The site on this target set a mixed chemical problem. Strands of the target offered a greasy patch, with Val42, Tyr55, Val56 and Leu135 close together, but positive charge ringed it: Arg57, Arg81, Lys52 and Lys133. A binder had to bury oily side chains in the middle and still answer the charges around them.

The target was FliL, a protein of the bacterial flagellum, here from Alteromonadaceae. Every structure and every binding outcome described here was predicted by computer, not measured, so whether any of these designs really binds is unknown.

Target sequence: MLKGFLLVSVAVWLLATPELGHAQDEATRPTYAYVGLEPDIVTNYAGDNSNKLGYVRVTIEMMVADPSKILSIEHHMPLLRATAIEVFGAQPEDKIRSLTGREDIRRLLLQKFKDIMKRETGEDVIENIIFTKYLRQGG

The binder was a small helical protein of 89 residues. In the starting model, its Phe11 and Phe15 covered the greasy strands, while its Glu30 and Glu44 formed salt bridges with the target's Arg81 and Lys52. This was the first running best.

Starting binder sequence: NREDLEEYREFRDAFLIQFDYAISEGALEEAVHVALAQALLAAEYEPSPEAVAALRERLERVRPVRDPAARRRLAQARRVVDEMERALQ

Folding the sequences together gives this model.
């Protein structure tokens, strides 16, 4: 009696779980690649209230859904880097300092990178960017 | 003070790596921008004869520059270095 109950319970559990195939769910998700703007971008930015310049150092990573596009991104790296320098250099100090301002800068830069790649290659190859380092010196 | 100087040195070192990259890639606009930023940073935090010499050597490495805007920035960087040298006398 107890032995039959245990076997039936285990069998039902095993039959229910094999069809879910958790490995299949993992296998169907896209695998993103990351391409860094290495070395770090360091630049001054426009100060609001001071005779002294502020400085920012960022590590920028680009998220790419299609790894076959990495070579085309690397080919345009000087243009992407120059754009990052221009964007940060144009920011007011209060945007550089704040978390909301940092997110605004990230979104602006992402859109500019998408526009560059679409113009240069005919397609939008960069899914997202992240700042993995964001250091600031005022003064 | 000591914390400001330590942060300056980290930024100085990051600028050096960025400059060498820009030169190696032929990214002259980035190289000129970085050279100007390096000169301004040194003038503010660590003006010295050693900084003047190093900055002049770096500025020579960005030649030739054809773009008029890049030429103006390069000239500005040279003026910053010249002013730093005069202030040290």
């Amino acid at each position: 009696m107890l032995k039959g109950f245990l076997l039936v319970s285990v069998a039902v559990w095993l039959l229910a779980t094999p069809e879910l195939g958790h490995a299949q769910d993992e296998a169907t998700r896209p695998t993103y690649a990351y391409v860094g703007l290495e070395p770090d971008i360091v630049t001054n930015y426009a100060g609001d209230n001071s005779n002294k310049l502020g400085y920012v150092r960022v590590t920028i990573e680009m998220m790419v859904a299609d790894p076959s596009k990495i070579l085309s991104i690397e080919h345009h790296m000087p243009l992407l880097r120059a754009t990052a320098i221009e964007v940060f250099g144009a920011q007011p100090e209060d945007k550089i300092r704040s978390l909301t301002g940092r997110e605004d800068i990230r979104r602006l830069l992402l859109q500019k990178f998408k526009d560059i790649m679409k113009r240069e290659t005919g397609e939008d190859v960069i899914e997202n960017i992240i700042f993995t380092k964001y250091l600031r010196q005022g003064g | 003070n000591r914390e400001d100087l330590e942060e300056y040195r980290e930024f100085r070192d990051a600028f050096l790596i960025q400059f060498d990259y820009a030169i190696s890639e032929g990214a002259l606009e980035e190289a000129v921008h970085v050279a100007l930023a390096q000169a301004l940073l040194a003038a503010e935090y660590e003006p010295s004869p050693e900084a003047v010499a190093a900055l002049r050597e770096r500025l020579e490495r960005v030649r030739p520059v054809r773009d008029p805007a890049a030429r103006r920035r390069l000239a500005q960087a040279r003026r910053v270095v010249d002013e730093m040298e005069r202030a040290l006398q």

### A14G

The first variant carried one change on helix 1, A14G, and was a better predicted binder than the starting design. It became the running best. The binder's Ala14 had rested against the target's Arg57; Gly14 made only slight contact with Val42 and Arg57. Nearby, the binder's Glu10 gained a salt bridge and a backbone hydrogen bond to Arg57. Plausibly, the smaller residue let the helix sit closer, bringing opposite charges together.

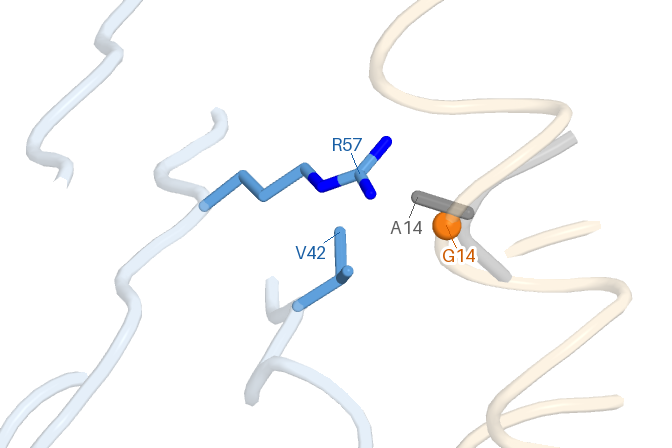
A14G beside the target's Val42 and Arg57, with the old side chain gray, the new residue orange and the target's residues blue. Each close-up shows one of several predicted models, with close polar atoms joined by dashes; only those that persist from model to model count as bonds in the text.

### H33R

The next variant made the change H33R on helix 2. It underperformed the running best in silico by a wide margin and was dropped. The binder's His33 had hydrogen-bonded to the target's Thr43 and lain against Ile85. With Arg33 the model gave no reliable placement, so there were no new contacts to read. Arginine's greater length and full positive charge may have suited this spot badly.

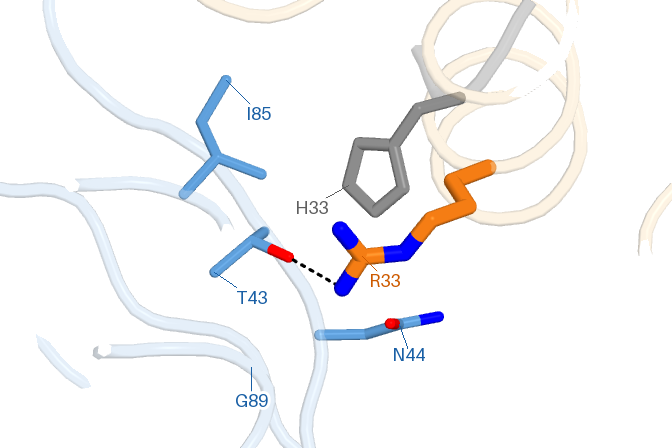
H33R near the target's Thr43, Asn44, Ile85 and Gly89.

### Y21W

At the far end of helix 1, this variant carried Y21W. It outperformed the running best in silico and took its place. The binder's Tyr21 had touched the target's Pro39 and Arg81; Trp21 kept both and added Pro78. A likely reason is tryptophan's larger aromatic face, which suits prolines and the flat end of an arginine. The gain came even though the binder's Tyr45 lost a hydrogen bond to Gln137.

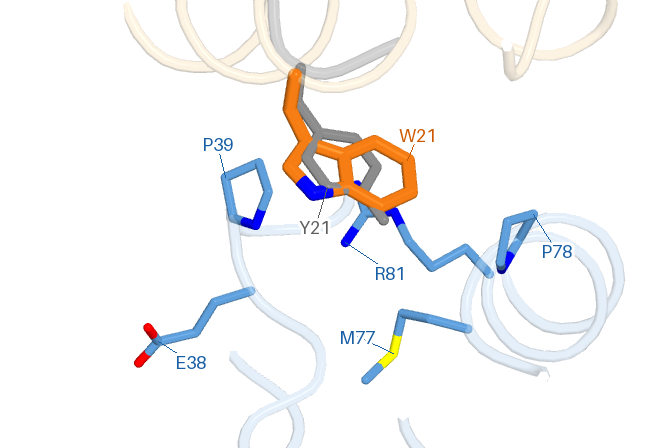
Y21W among the target's Glu38, Pro39, Met77, Pro78 and Arg81.

### D4E, E10R, H33P and R61A

Four changes came together here: D4E, E10R, H33P and R61A. The variant was a far poorer predicted binder, and the running best stood. Before the changes, the binder's Glu10 had paired with the target's Arg57 and Lys133, and His33 had held Thr43. Asp4 and Arg61 had contributed little or nothing. The model could not settle on a bound arrangement afterwards. Putting Arg10 near two positive target residues is a reasonable suspect, but the set cannot be untangled.

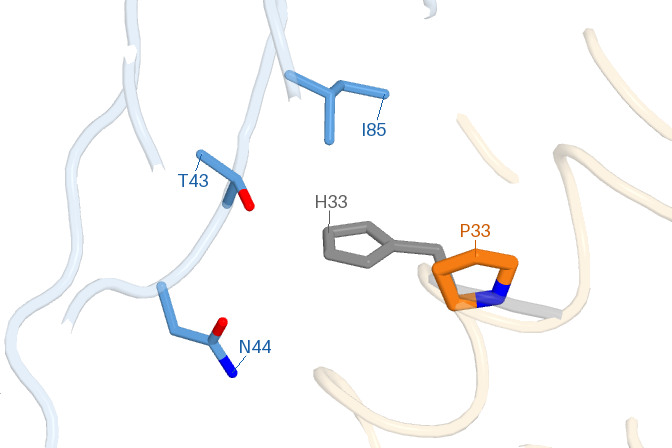
H33P laid onto the earlier design's pose, near the target's Thr43, Asn44 and Ile85.

### I17E, E30I, A37S and L41F

Another set of four followed: I17E, E30I, A37S and L41F. Together they made a better predicted binder, which became the running best. The binder's Glu17 kept contact with the target's Pro39 and gained a salt bridge with Arg57. Ile30 gave up Glu30's salt bridge with Arg81 but lay against Pro78, Arg81 and Ala82. Ser37 hydrogen-bonded to Asn44, and Phe41 added contact with Gln137 to its hold on Tyr55. The set may have matched charge and grease to the surface more closely, but no single change can claim the credit.

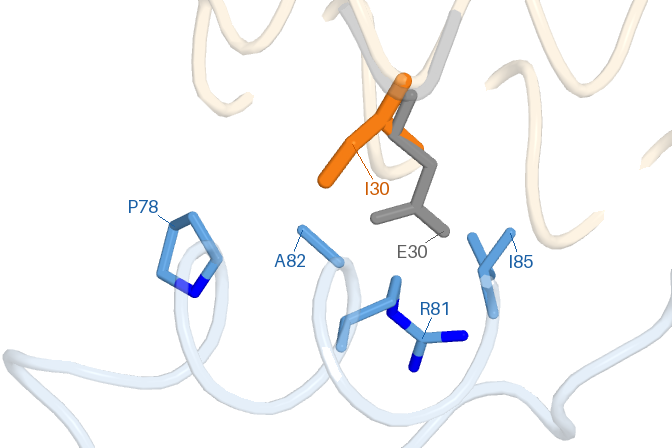
E30I beside the target's Pro78, Arg81, Ala82 and Ile85.

### E44Q

This variant tested a charge on helix 2 with E44Q. It came out level with the running best, which was kept. The binder's Glu44 had formed a salt bridge with the target's Lys52, whereas the neutral Gln44 made only faint contact there. The lost charge pair therefore seemed to carry little weight in the prediction, perhaps offset by Phe15 regaining contact with Tyr55.

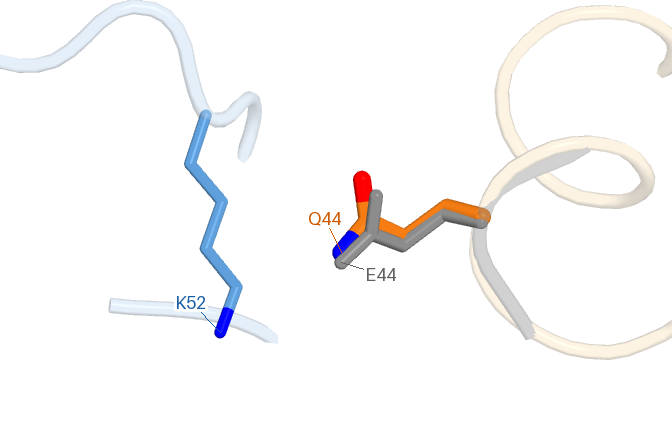
E44Q beside the target's Lys52.

### E10K, F11Y, L40I and E44D

The changes E10K, F11Y, L40I and E44D were made at once. This variant fell far below the running best as a predicted binder and was not carried forward. Until then, the binder's Phe11 had covered a broad stretch of the target, from Val42 through Tyr55, Val56 and Arg57 to Leu135, Arg136 and Gln137. No trustworthy interface was modelled for the variant. Lys10 would have set positive charge against Arg57 and Lys133, which may have hurt, though the four effects cannot be separated.

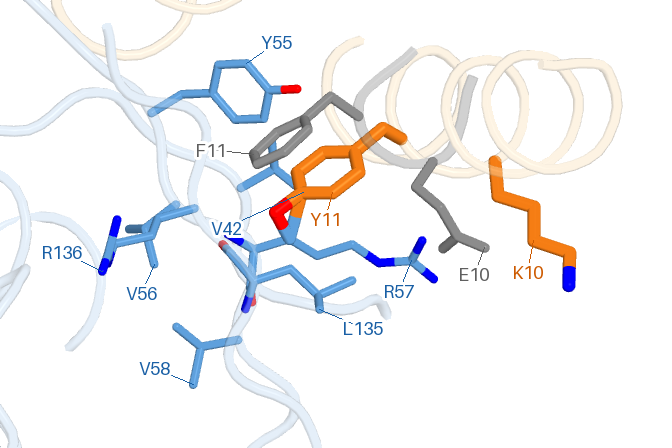
F11Y and E10K near the target's Val42, Tyr55, Val56, Arg57, Val58, Leu135 and Arg136.

### G14A

Here the first change was reversed in the newer background: G14A. The variant was a poorer predicted binder, so Gly14 stayed. Ala14 actually made fuller contact with the target's Val42 and Arg57, and the binder's Gln18 also touched Val42. The contacts alone do not explain the drop. Still, it agreed with the first comparison, and both fit the idea that this spot favors the smallest residue.

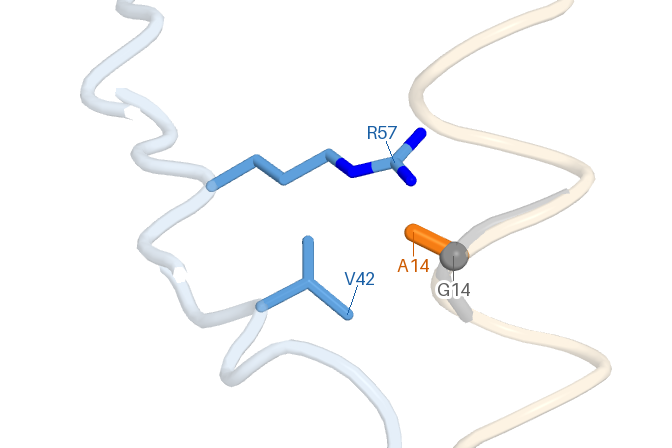
G14A beside the target's Val42 and Arg57.

### S37E

On helix 2, the variant carried S37E. It was much the poorer predicted binder, and the running best held. Glu37 kept the hydrogen bonding to the target's Asn44 and added contacts with Thr43. Elsewhere, though, the binder's His33 lost its hydrogen bond to Thr43, and Phe41 lost touch with Gln137. Perhaps the larger, charged side chain crowded its neighbors, so that more contact at one position did not mean a better interface.

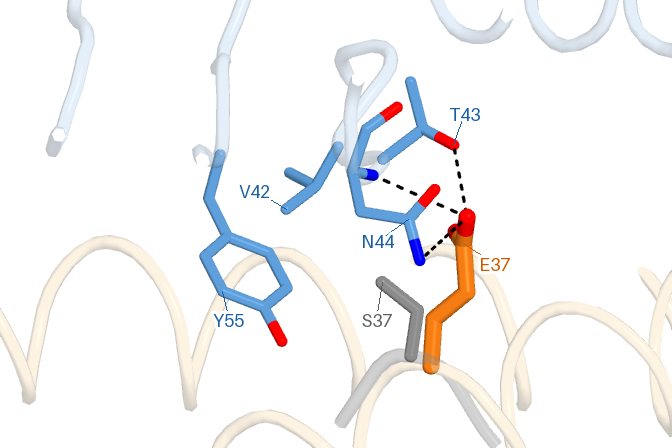
S37E near the target's Val42, Thr43, Asn44 and Tyr55.

### F11Y, F15H, L40D and Y45E

This variant combined F11Y, F15H, L40D and Y45E. It underperformed heavily in silico and was set aside. In the running best, the binder's Phe11, Phe15, Leu40 and Tyr45 had lain against target residues including Val42, Leu53, Tyr55 and Leu135. With the changes, the predicted interface could not be trusted. All four made the binder more polar where it met a largely greasy surface, a plausible cause, though the share of each is unknown.

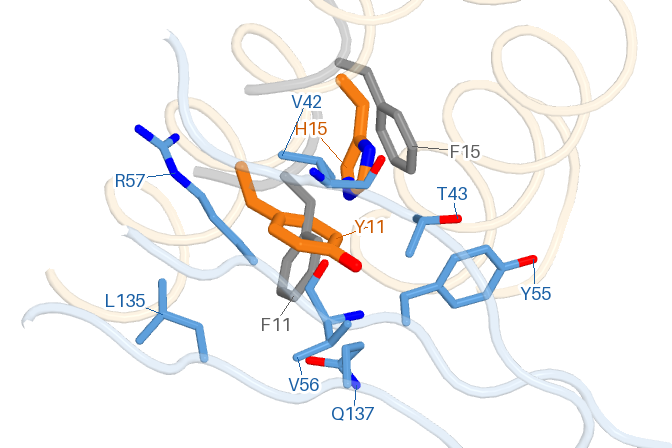
F11Y and F15H laid onto the earlier design's pose, near the target's Val42, Thr43, Tyr55, Val56, Arg57, Leu135 and Gln137.

### L40Y

A single change, L40Y, came next. The variant matched the running best in silico, so nothing was replaced. The binder's Leu40 had touched the target's Leu53 and made a backbone hydrogen bond to Tyr55. Tyr40 still covered Leu53 and now Tyr55 too, but the backbone bond was no longer seen. Gained aromatic contact may have balanced the lost bond.

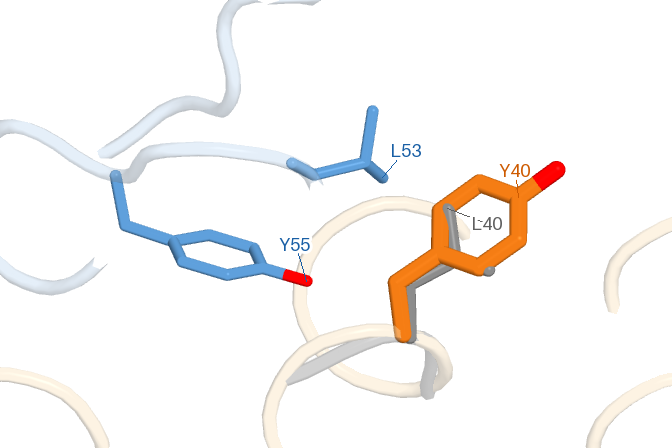
L40Y beside the target's Leu53 and Tyr55.

### L40N

The same position then received L40N. Again there was no real difference in predicted binding, and Leu40 remained. Asn40 kept both the contact with the target's Leu53 and the backbone hydrogen bond to Tyr55. With a greasy, an aromatic and a small polar residue all scoring alike, the side chain here seemed to matter little.

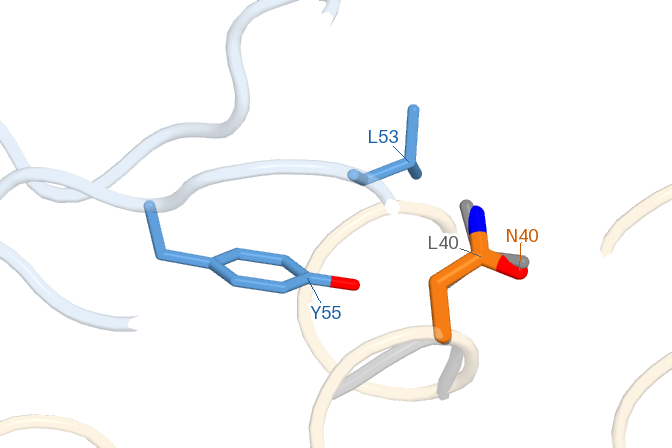
L40N beside the target's Leu53 and Tyr55.

### F41H

One turn of attention along helix 2 brought F41H. This variant was an equal of the running best as a predicted binder, and the running best was kept. His41 retained the backbone hydrogen bond to the target's Tyr55 and the contact with its ring, and it exchanged Phe41's contact with Gln137 for a hydrogen bond. Both residues are aromatic, which may be why the swap cost nothing.

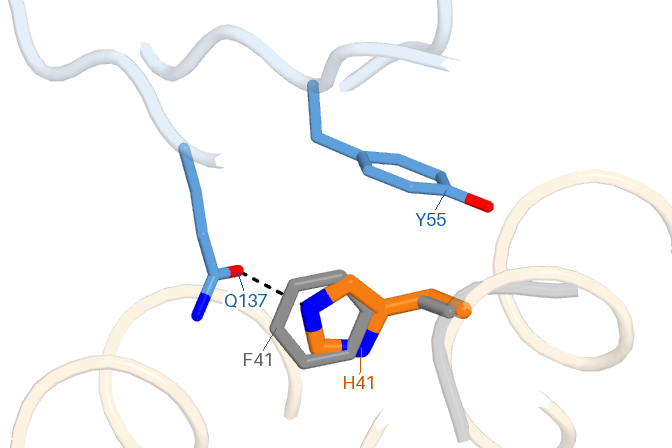
F41H beside the target's Tyr55 and Gln137.

### F15M

Back on helix 1, the variant carried F15M. It was a far poorer predicted binder and went no further. Met15 touched the target's Val42 and also Tyr55, so its own contacts did not shrink. The losses lay elsewhere: Phe11 let go of Val42, Ser37 lost a hydrogen bond to Asn44's backbone, and Phe41 left Gln137. The flat, rigid ring of Phe15 may have helped hold the neighboring contacts in place.

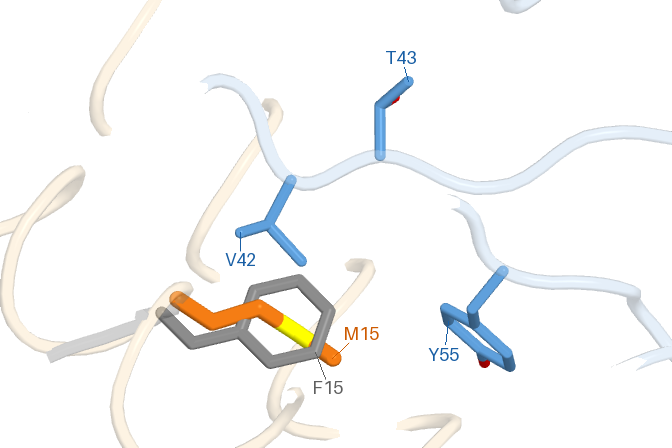
F15M near the target's Val42, Thr43 and Tyr55.

### F15I

Position 15 was tried once more, with F15I. The variant again trailed the running best by a large margin in silico, and Phe15 stayed. This time the model offered no dependable pose, so the contact with the target's Val42 could not be compared. Ile and Met are both greasy, which suggests that grease alone was not enough and that the aromatic ring mattered.

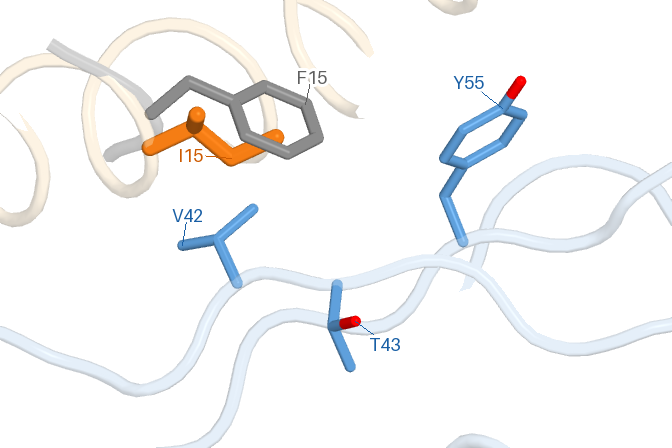
F15I laid onto the earlier design's pose, near the target's Val42, Thr43 and Tyr55.

### E10R, F11Y, Q18K and I30V

The last variant joined E10R, F11Y, Q18K and I30V. It proved a far poorer predicted binder, leaving the running best unchanged. The binder's Glu10 had paired with the target's Arg57 and Lys133, and Gln18 had hydrogen-bonded to Arg81 and to Val42's backbone. No credible interface was predicted after the changes. Two new positive residues facing a positive part of the target may explain much of this, but the set leaves the question open.

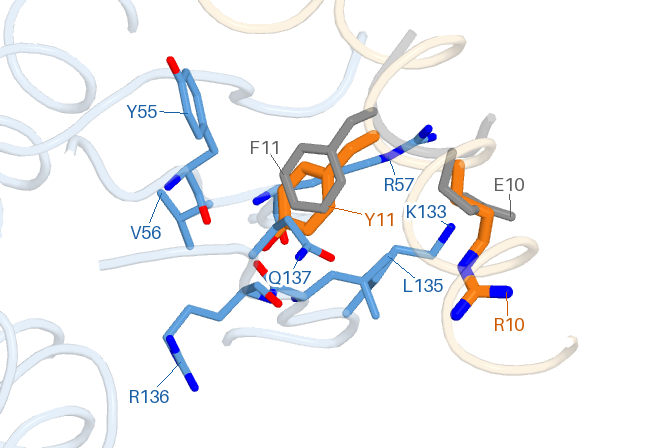
F11Y and E10R laid onto the earlier design's pose, near the target's Tyr55, Val56, Arg57, Lys133, Leu135, Arg136 and Gln137.

### The design that remained

The overall best was the variant that joined I17E, E30I, A37S and L41F to the earlier A14G and Y21W. It was a far better predicted binder than the starting design.

Final binder sequence: NREDLEEYREFRDGFLEQFDWAISEGALEIAVHVALSQALFAAEYEPSPEAVAALRERLERVRPVRDPAARRRLAQARRVVDEMERALQ

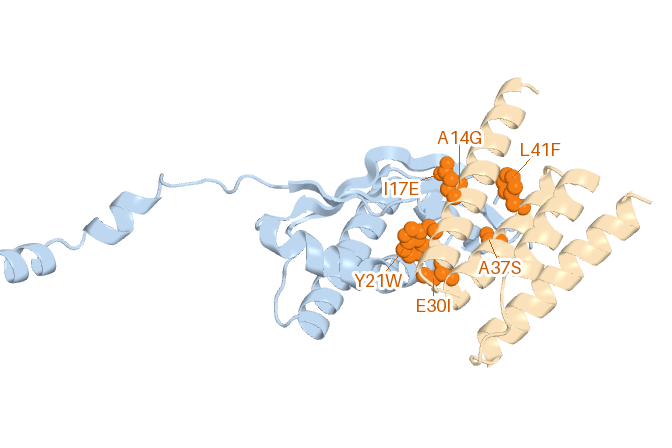
The whole final complex, with the target pale blue, the binder pale orange and the side chains that differ from the start shown as orange spheres.

### What this target wants from a binder

The predictions favored an aromatic core on helix 1. Phe15 was the clearest case, since Met and Ile each failed alone. Phe11 had the broadest contact, but F11Y was only tried in company, so its need for Phe is likely rather than shown. Position 14 favored Gly over Ala in both comparisons, and position 21 favored Trp over Tyr, beside the target's prolines and Arg81.

Around that core, negative or neutral polar residues suited the target's positive charges. Glu10 faced Arg57 and Lys133, and every set that made it positive did badly, though never in isolation. Glu17 and Ile30 arrived in a successful set, so their separate worth is unknown.

On helix 2, His33 was worth keeping: Arg failed there alone, and Pro failed within a set. Position 37 favored small Ser over Glu. Positions 40, 41 and 44 were more forgiving: Leu, Tyr and Asn were equals at 40, Phe and His at 41, and Glu and Gln at 44.

The predictions advised against adding positive charge near Arg57 and Lys133, replacing Phe15, or enlarging positions 14 and 37. They also warned against counting contacts as proof, because some variants touched more of the target and still fared worse.